Target, the YcgL domain-containing protein BFR57_06410 from Idiomarinaceae: MLCDVFKSSKKSDTYLYLPLGSEFDELPEALVNHFGTPQKIMTINLDKRDQLARISVEELKQHLVEPGYYLQLPPQQESML

Starting binder, a 126-residue nanobody (VHH): QVQLVESGGGLVQAGGSLRLSCAASGRTFNTNGMGWFRQAQGKEREFVATIRLSDGNTYYTNSVKGRFTISRDDATNTVYLQMNSLKPEDTAIYYCAAVVILPGETVQYEDNAKYWGQGTQVTVSS

A model of the two together, with the target as the first chain:
Amino acid sequence: MLCDVFKSSKKSDTYLYLPLGSEFDELPEALVNHFGTPQKIMTINLDKRDQLARISVEELKQHLVEPGYYLQLPPQQESML
Amino acid sequence: QVQLVESGGGLVQAGGSLRLSCAASGRTFNTNGMGWFRQAQGKEREFVATIRLSDGNTYYTNSVKGRFTISRDDATNTVYLQMNSLKPEDTAIYYCAAVVILPGETVQYEDNAKYWGQGTQVTVSS
């Protein structure tokens, strides 16, 4: 499964994962408006990866089937330290 | 447009050291890191080490941790890989790459790389 990765123009460190061939403008209007102009940064082959960042490859594949995308938000700075 | 030029490869005895350099010229769009991959004969190209340009955070494949150190000189736009305690298993073509490091990633794959150098051979003899 090939997956396109887009960076948000409006939201810092915010990324959108789409199946190859899916169109950004066909996503829910609220998502499109909040994400802004998408910048395609890479295409990944999920079948050649053993791991991915904060989500497993298997879990990402599920999101790419239903609802057809995965939105990755920046890590929240917890009240730490 | 983007050019990555590796240097410093060669032949070295096991236990020896080498320092690879990668000079970057031109403008890299949509990349936030630089680093090194390697390809041994008959194997797929694998991640070795990367450095995130914004904060200097470094990432290593497990087999090189403690032996290899990636560093950067902003003044010369050059990235280095100091390779110590070299083993025959480190023998490979070493490629410089300009990469996208996704949030939370601690390892990278070939598809993280948008720009590649031509490679430099490192051979470690026993």
């Amino acid at each position: 499964m090939l997956c396109d990765v887009f960076k948000s123009s409006k939201k810092s460190d915010t990324y959108l994962y789409l199946p190859l061939g899916s169109e950004f403008d066909e996503l829910p209007e609220a998502l499109v408006n909040h994400f802004g102009t998408p910048q395609k940064i890479m295409t990944i082959n999920l079948d050649k990866r053993d791991q991915l960042a904060r989500i497993s490859v298997e879990e990402l594949k599920q999101h790419l089937v239903e609802p057809g995308y995965y939105l990755q938000l920046p890590p929240q700075q917890e009240s730490m330290l | 447009q983007v050019q990555l030029v590796e240097s410093g490869g060669g032949l070295v005895q096991a236990g020896g050291s080498l320092r690879l350099s990668c000079a970057a010229s031109g403008r890299t769009f949509n990349t936030n890191g630089m680093g090194w991959f390697r390809q041994a004969q008959g194997k797929e190209r694998e991640f070795v080490a990367t450095i995130r340009l914004s904060d200097g955070n470094t990432y290593y494949t497990n087999s090189v941790k403690g032996r290899f150190t990636i560093s950067r000189d902003d003044a010369t736009n050059t990235v280095y890989l100091q390779m110590n305690s070299l083993k025959p298993e480190d023998t490979a073509i070493y490629y410089c790459a300009a990469v996208v490091i996704l949030p939370g990633e601690t390892v990278q794959y070939e598809d993280n790389a948008k720009y590649w150098g031509q490679g430099t051979q490192v051979t470690v003899s026993s």

The site combined target strand residues, including Tyr15, Tyr17 and Lys40 to Asn45, with neighbouring loops, notably the one spanning Lys48 to Arg54. The starting binder approached it mostly through CDR3, with a further contact from CDR1. Residues were numbered sequentially along each chain, without an antibody numbering scheme. All structures and binding outcomes were computed rather than measured. Each mutant was compared with the parent sequence, meaning the best design up to that point.

With binder Val107 changed to Leu in CDR3, predicted binding was about the same as for the parent sequence. Valine had rested against target Gln51, whereas leucine made no lasting contact, which suggested that this packing contributed little. Valine was retained.

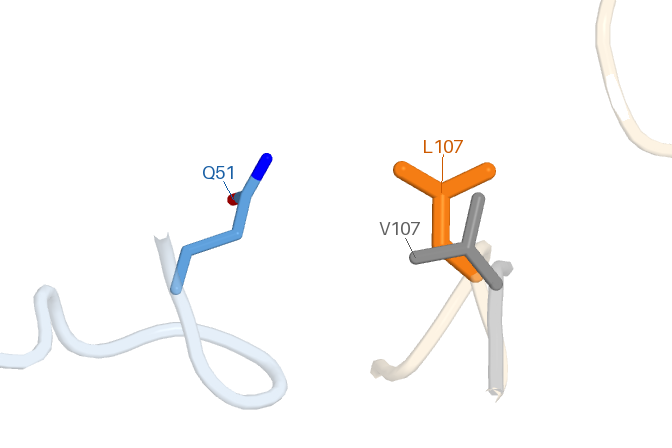
Binder Val107 to Leu near target Gln51, with the old side chain in gray, the new one in orange and target residues in blue. Each close-up shows one of several predicted models, with close polar atoms joined by dashes; some don't hold up in repeat predictions, and the text doesn't count them.

Tyr109 to Asn, also in CDR3, likely made the nanobody a looser binder. The tyrosine had lain against target Arg49 and hydrogen-bonded to the backbone of Asp50 and Gln51. The mutant could not be placed reliably, perhaps because asparagine lacked both the ring and the reach for these interactions. The edit was dropped.

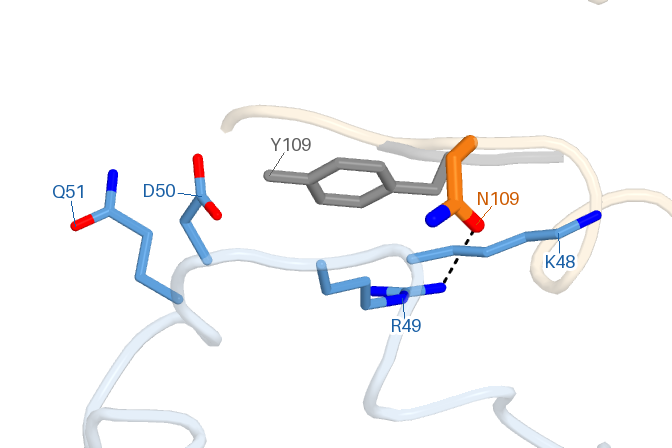
Binder Tyr109 to Asn, with target Lys48, Arg49, Asp50 and Gln51.

Val107 to Ile probably left the binder holding the target just as tightly. Isoleucine, branched near the backbone like valine, preserved the packing on target Gln51. Since keeping and losing this contact had given similar results, the position appeared tolerant of aliphatic side chains. The parent sequence was unchanged.

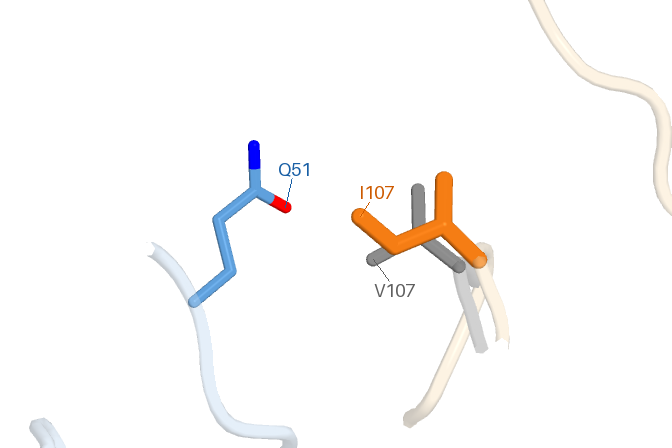
Binder Val107 to Ile, with target Gln51.

With Tyr109 changed to Ser, modelled binding was weaker than for the parent sequence, and the edit was discarded. The binding mode became uncertain. Serine kept a hydroxyl group, but presumably held it too close to the main chain to reach target Asp50 and Gln51, and offered little surface to Arg49.

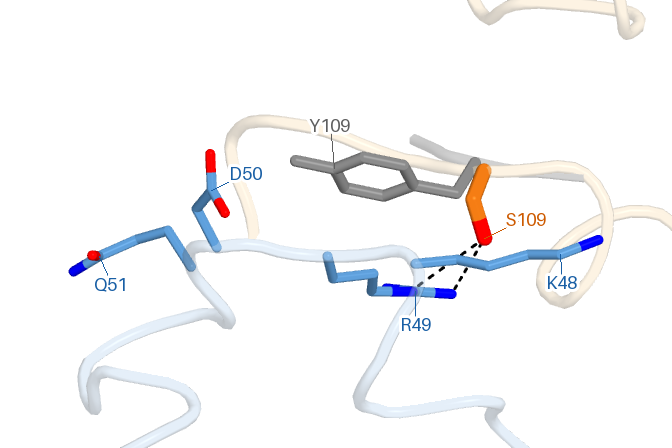
Binder Tyr109 to Ser, with target residues Lys48 to Gln51.

Tyr109 to Glu likely loosened binding and was not kept. A carboxylate might in principle have paired with target Arg49, but no dependable pose emerged. Taken together, the three substitutions suggested that neither polarity nor negative charge could replace an aromatic ring that covered the arginine while bonding to the adjacent backbone.

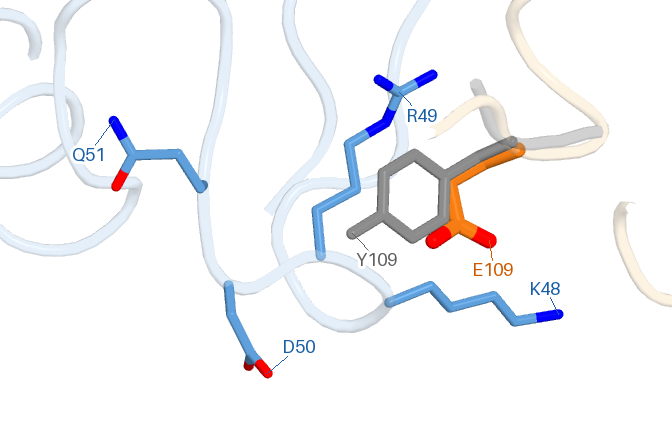
Binder Tyr109 to Glu beside the target loop from Lys48 to Gln51.

Gln108 to Leu, in CDR3, probably left the binder gripping the target more tightly. Neither side chain touched the target consistently, and binder Glu105 lost its packing on target Ala53, so the contacts did not explain the gain. An indirect effect on the shape of CDR3 was one possibility. This mutant became the parent sequence.

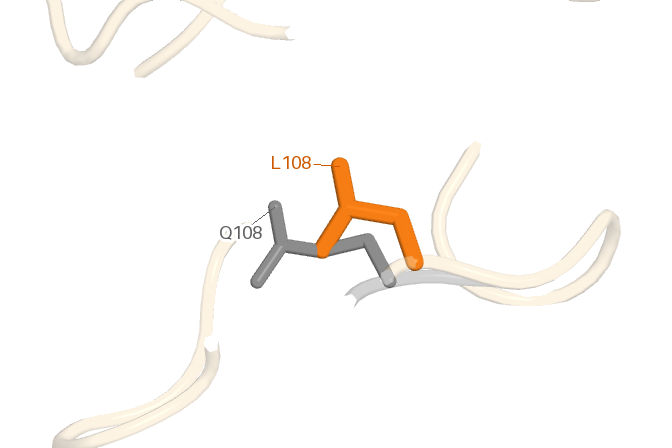
Binder Gln108 to Leu, with no target residue near enough to be drawn.

With Gly104 changed to Asp in CDR3, predicted binding was stronger than for the parent sequence. Glycine had only grazed target Ala53 and Arg54, while aspartate formed a salt bridge with Arg54. The gain plausibly came from giving this positively charged loop residue a partner of opposite charge. Asp104 was carried forward alongside Leu108.

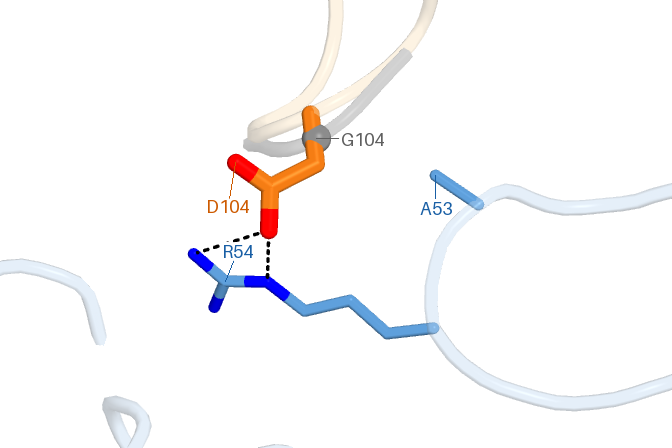
Binder Gly104 to Asp, with target Ala53 and Arg54.

Pro103 to Arg, at the adjacent CDR3 position, likely made a much looser binder and was rejected. In the parent sequence, proline had packed against target Tyr15 and Arg54. Arginine instead contacted Asp13 and Pro75, forming a salt bridge with the former but bringing its positive charge close to Arg54. The new ion pair apparently could not offset the lost packing, the possible repulsion and the removal of proline's backbone constraint.

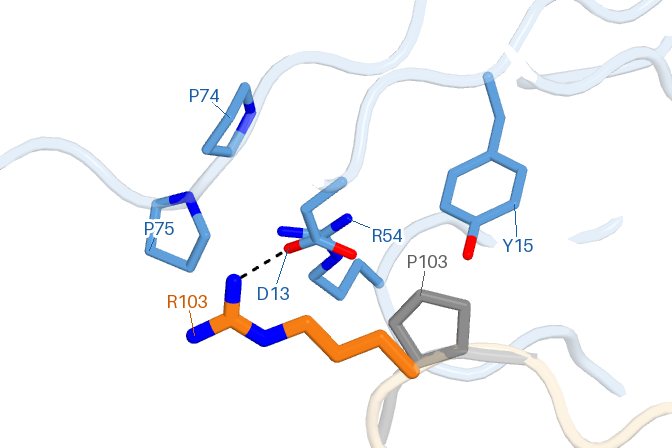
Binder Pro103 to Arg, with target Asp13, Tyr15, Arg54, Pro74 and Pro75.

Val100 to Ile, in CDR3, probably left binding just as tight. Valine had packed on target Met42, and the larger isoleucine reached Ile41 as well. Elsewhere, binder Tyr109 lost its hydrogen bond to the Gln51 backbone. The two changes may have cancelled out, or each may have mattered little. Valine remained in place.

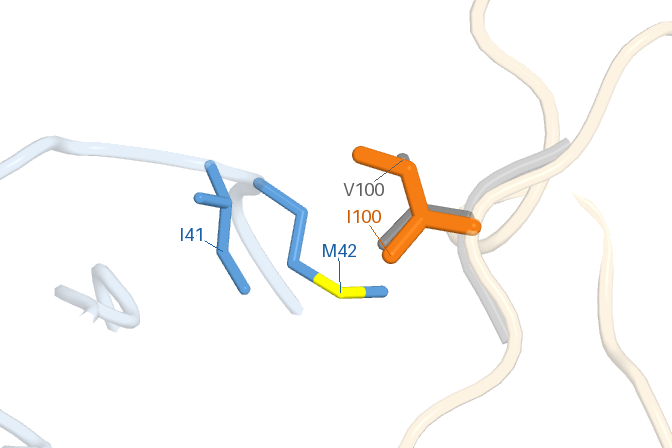
Binder Val100 to Ile, with target Ile41 and Met42.

With Leu102 changed to Ile in CDR3, computed binding was far weaker, and leucine was kept. Both isomers packed on target Met42, but the neighbouring contacts shifted. Binder Pro103 left Arg54 and picked up Asp13 and Pro75, while binder Val100 gained contact with Ile41. Moving the branch point toward the backbone may therefore have changed how the loop sat on the target.

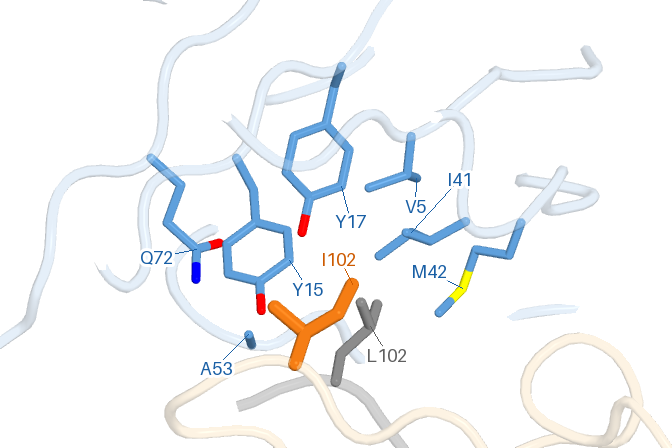
Binder Leu102 to Ile, with target residues including Tyr15, Tyr17, Ile41 and Met42.

Leu102 to Tyr likely made the nanobody a far looser binder and was not adopted. Where leucine had fitted against target Met42, tyrosine gave no trustworthy arrangement of the complex. Its long, rigid side chain may have been a poor match for the space available on this largely nonpolar strand surface.

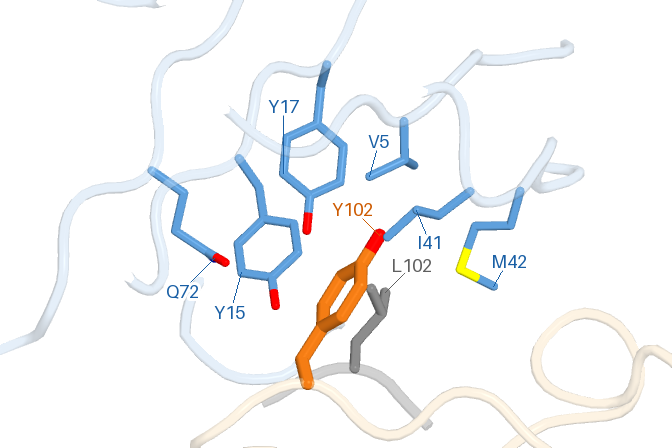
Binder Leu102 to Tyr, with target Val5, Tyr15, Tyr17, Ile41, Met42 and Gln72.

Pro103 to Thr probably left the binder attached much less tightly, so proline stayed. Threonine touched target Pro75 but gave up the packing on Tyr15 and Arg54. Because this replacement was uncharged, repulsion could not account for both results at the position. The more likely common cause was loss of the proline ring, which both supplied a packing surface and restrained the loop.

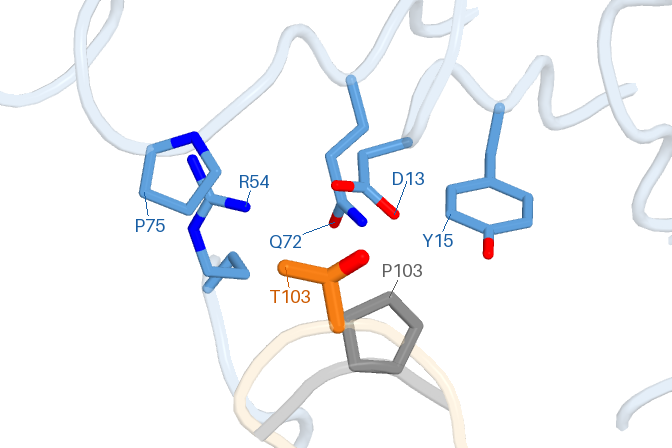
Binder Pro103 to Thr, with target Asp13, Tyr15, Arg54, Gln72 and Pro75.

With Asn112 changed to Glu in CDR3, predicted binding fell far below that of the parent sequence, and the edit was set aside. Asparagine had hydrogen-bonded to target Arg49. Although glutamate was complementary in charge, its pose was poorly defined. It may have been too long, or unwelcome beside binder Glu105 and Asp111, which already paired with that arginine.

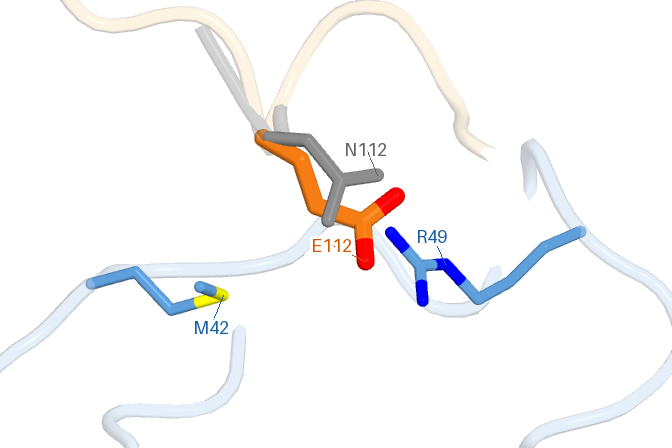
Binder Asn112 to Glu, with target Met42 and Arg49.

Asn30 to Asp, in CDR1, likely made a tighter binder. Asparagine had formed a hydrogen bond with target Gln39, whereas aspartate had no persistent target contact. That bond was apparently dispensable, but the contacts offered no reason for the improvement. Asp30 joined Asp104 and Leu108 in the new parent sequence.

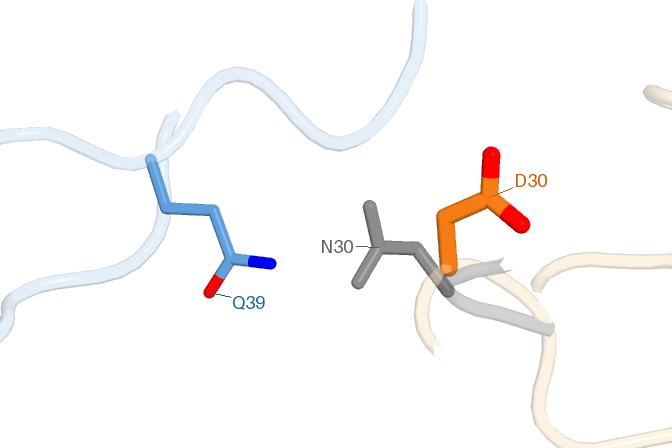
Binder Asn30 to Asp, with target Gln39.

Asp104 to Gly, a return to the starting residue, probably left the binder holding the target less tightly. The salt bridge with target Arg54 disappeared, and glycine again only brushed Ala53 and Arg54. This mirrored the earlier result and supported a contribution from the aspartate that persisted after the CDR1 edit. Asp104 was retained.

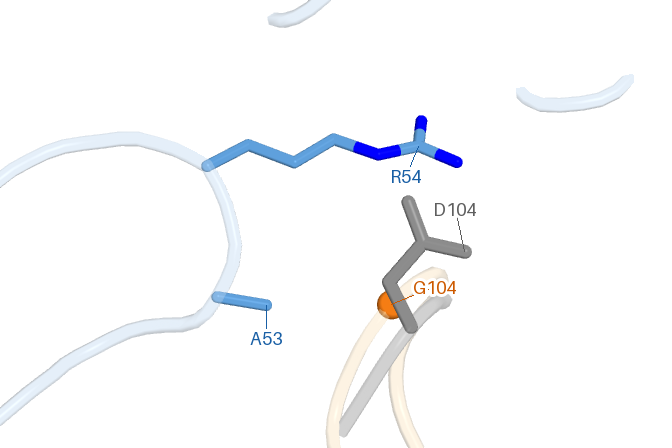
Binder Asp104 to Gly, with target Ala53 and Arg54.

With Glu105 changed to Gln in CDR3, modelled binding was much weaker than for the parent sequence. Glutamate had formed a salt bridge with target Arg49, and the mutant did not settle into a reliable pose. As the two side chains are nearly identical in size, the negative charge was probably what mattered. The edit was discarded.

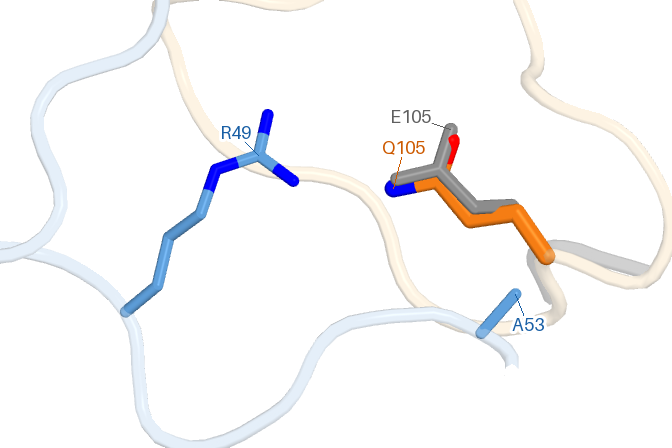
Binder Glu105 to Gln, with target Arg49 and Ala53.

Leu102 to Phe likely loosened binding greatly and was not carried forward. Phenylalanine kept the contact with target Met42 and extended to Val5 and Ile41, so broader hydrophobic contact did not mean a better predicted fit. Considered with isoleucine and tyrosine, it suggested that the position depended on the particular shape of leucine.

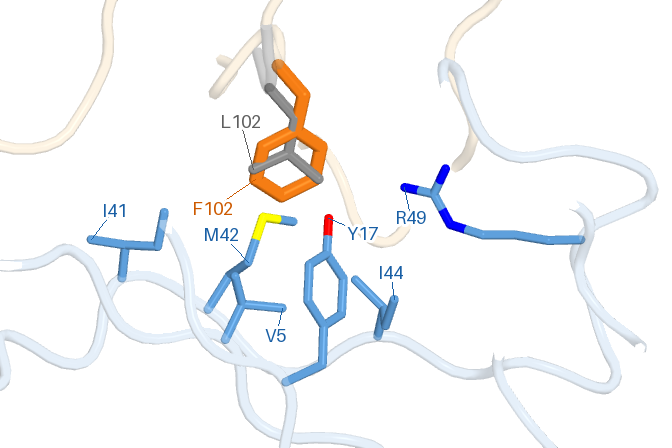
Binder Leu102 to Phe, with target residues including Val5, Tyr17, Ile41 and Met42.

Asp111 to Tyr, in CDR3, probably left the binder far more loosely bound, and aspartate was kept. It had packed on target Ile44, hydrogen-bonded to the Asn45 backbone and formed a salt bridge with Arg49, linking strand to loop. No convincing pose was found with tyrosine, which removed the charge and added bulk. Either change could have been responsible.

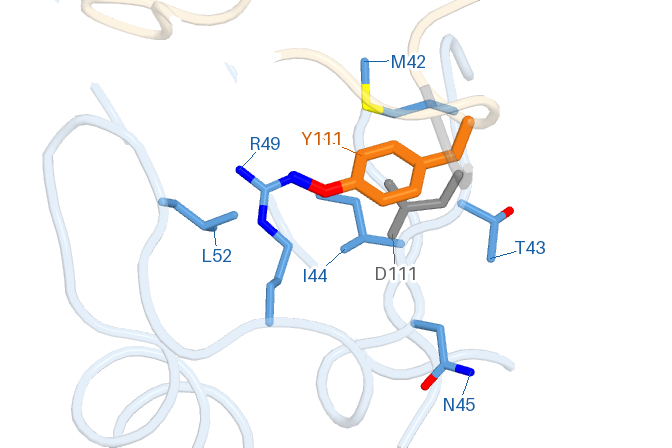
Binder Asp111 to Tyr, with target residues including Ile44, Asn45 and Arg49.

With Asn112 changed to Arg, predicted binding was far weaker, and the edit was rejected. Asparagine's hydrogen bond to target Arg49 gave way to an unresolved binding mode. Repulsion between the arginines may have contributed, but glutamate had also fared badly here, which pointed to a preference for a short, neutral polar side chain.

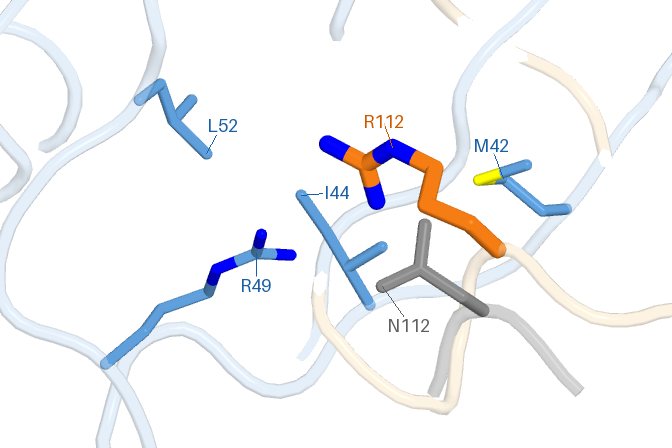
Binder Asn112 to Arg, with target Met42, Ile44, Arg49 and Leu52.

The best design overall combined Asn30 to Asp, Gly104 to Asp and Gln108 to Leu. It was predicted to bind far more strongly than the starting nanobody, and its interface was modelled with confidence.

Final sequence: QVQLVESGGGLVQAGGSLRLSCAASGRTFDTNGMGWFRQAQGKEREFVATIRLSDGNTYYTNSVKGRFTISRDDATNTVYLQMNSLKPEDTAIYYCAAVVILPDETVLYEDNAKYWGQGTQVTVSS

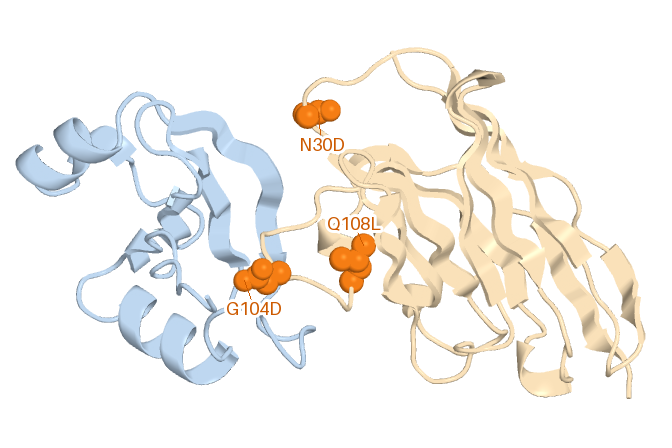
The final complex, with the target in pale blue, the binder in pale orange and side chains that differ from the start as orange spheres.

Overall, the predictions favored a binder that met the target's two loop arginines with well-placed partners. Target Arg49 was the centre of the interface, taking salt bridges from binder Glu105 and Asp111, a hydrogen bond from the short amide of Asn112, and packing from the ring of Tyr109. Asp111 and Tyr109 also bonded to the target backbone. Target Arg54 was best served by an acidic residue at binder position 104, next to a proline at 103 that packed on both Arg54 and Tyr15.

On the strand surface, the predictions favored leucine at binder position 102 against target Met42, while valine and isoleucine were comparable at 100, as were valine, isoleucine and leucine at 107. Asp30 and Leu108 were preferred without any steady target contact. Binder Lys114 bonded to the backbone of target Ile41, and framework Glu44 paired with target Lys48, but neither position was varied.

The edits to avoid, according to these models, were neutralising Glu105, putting a bulky neutral residue at 111 or a long charged one at 112, exchanging Tyr109 for a smaller polar or acidic residue, replacing Pro103, and placing isoleucine or an aromatic ring at 102. Additional contacts alone did not improve predicted binding, which appeared to depend on matching charge while preserving the fit of CDR3.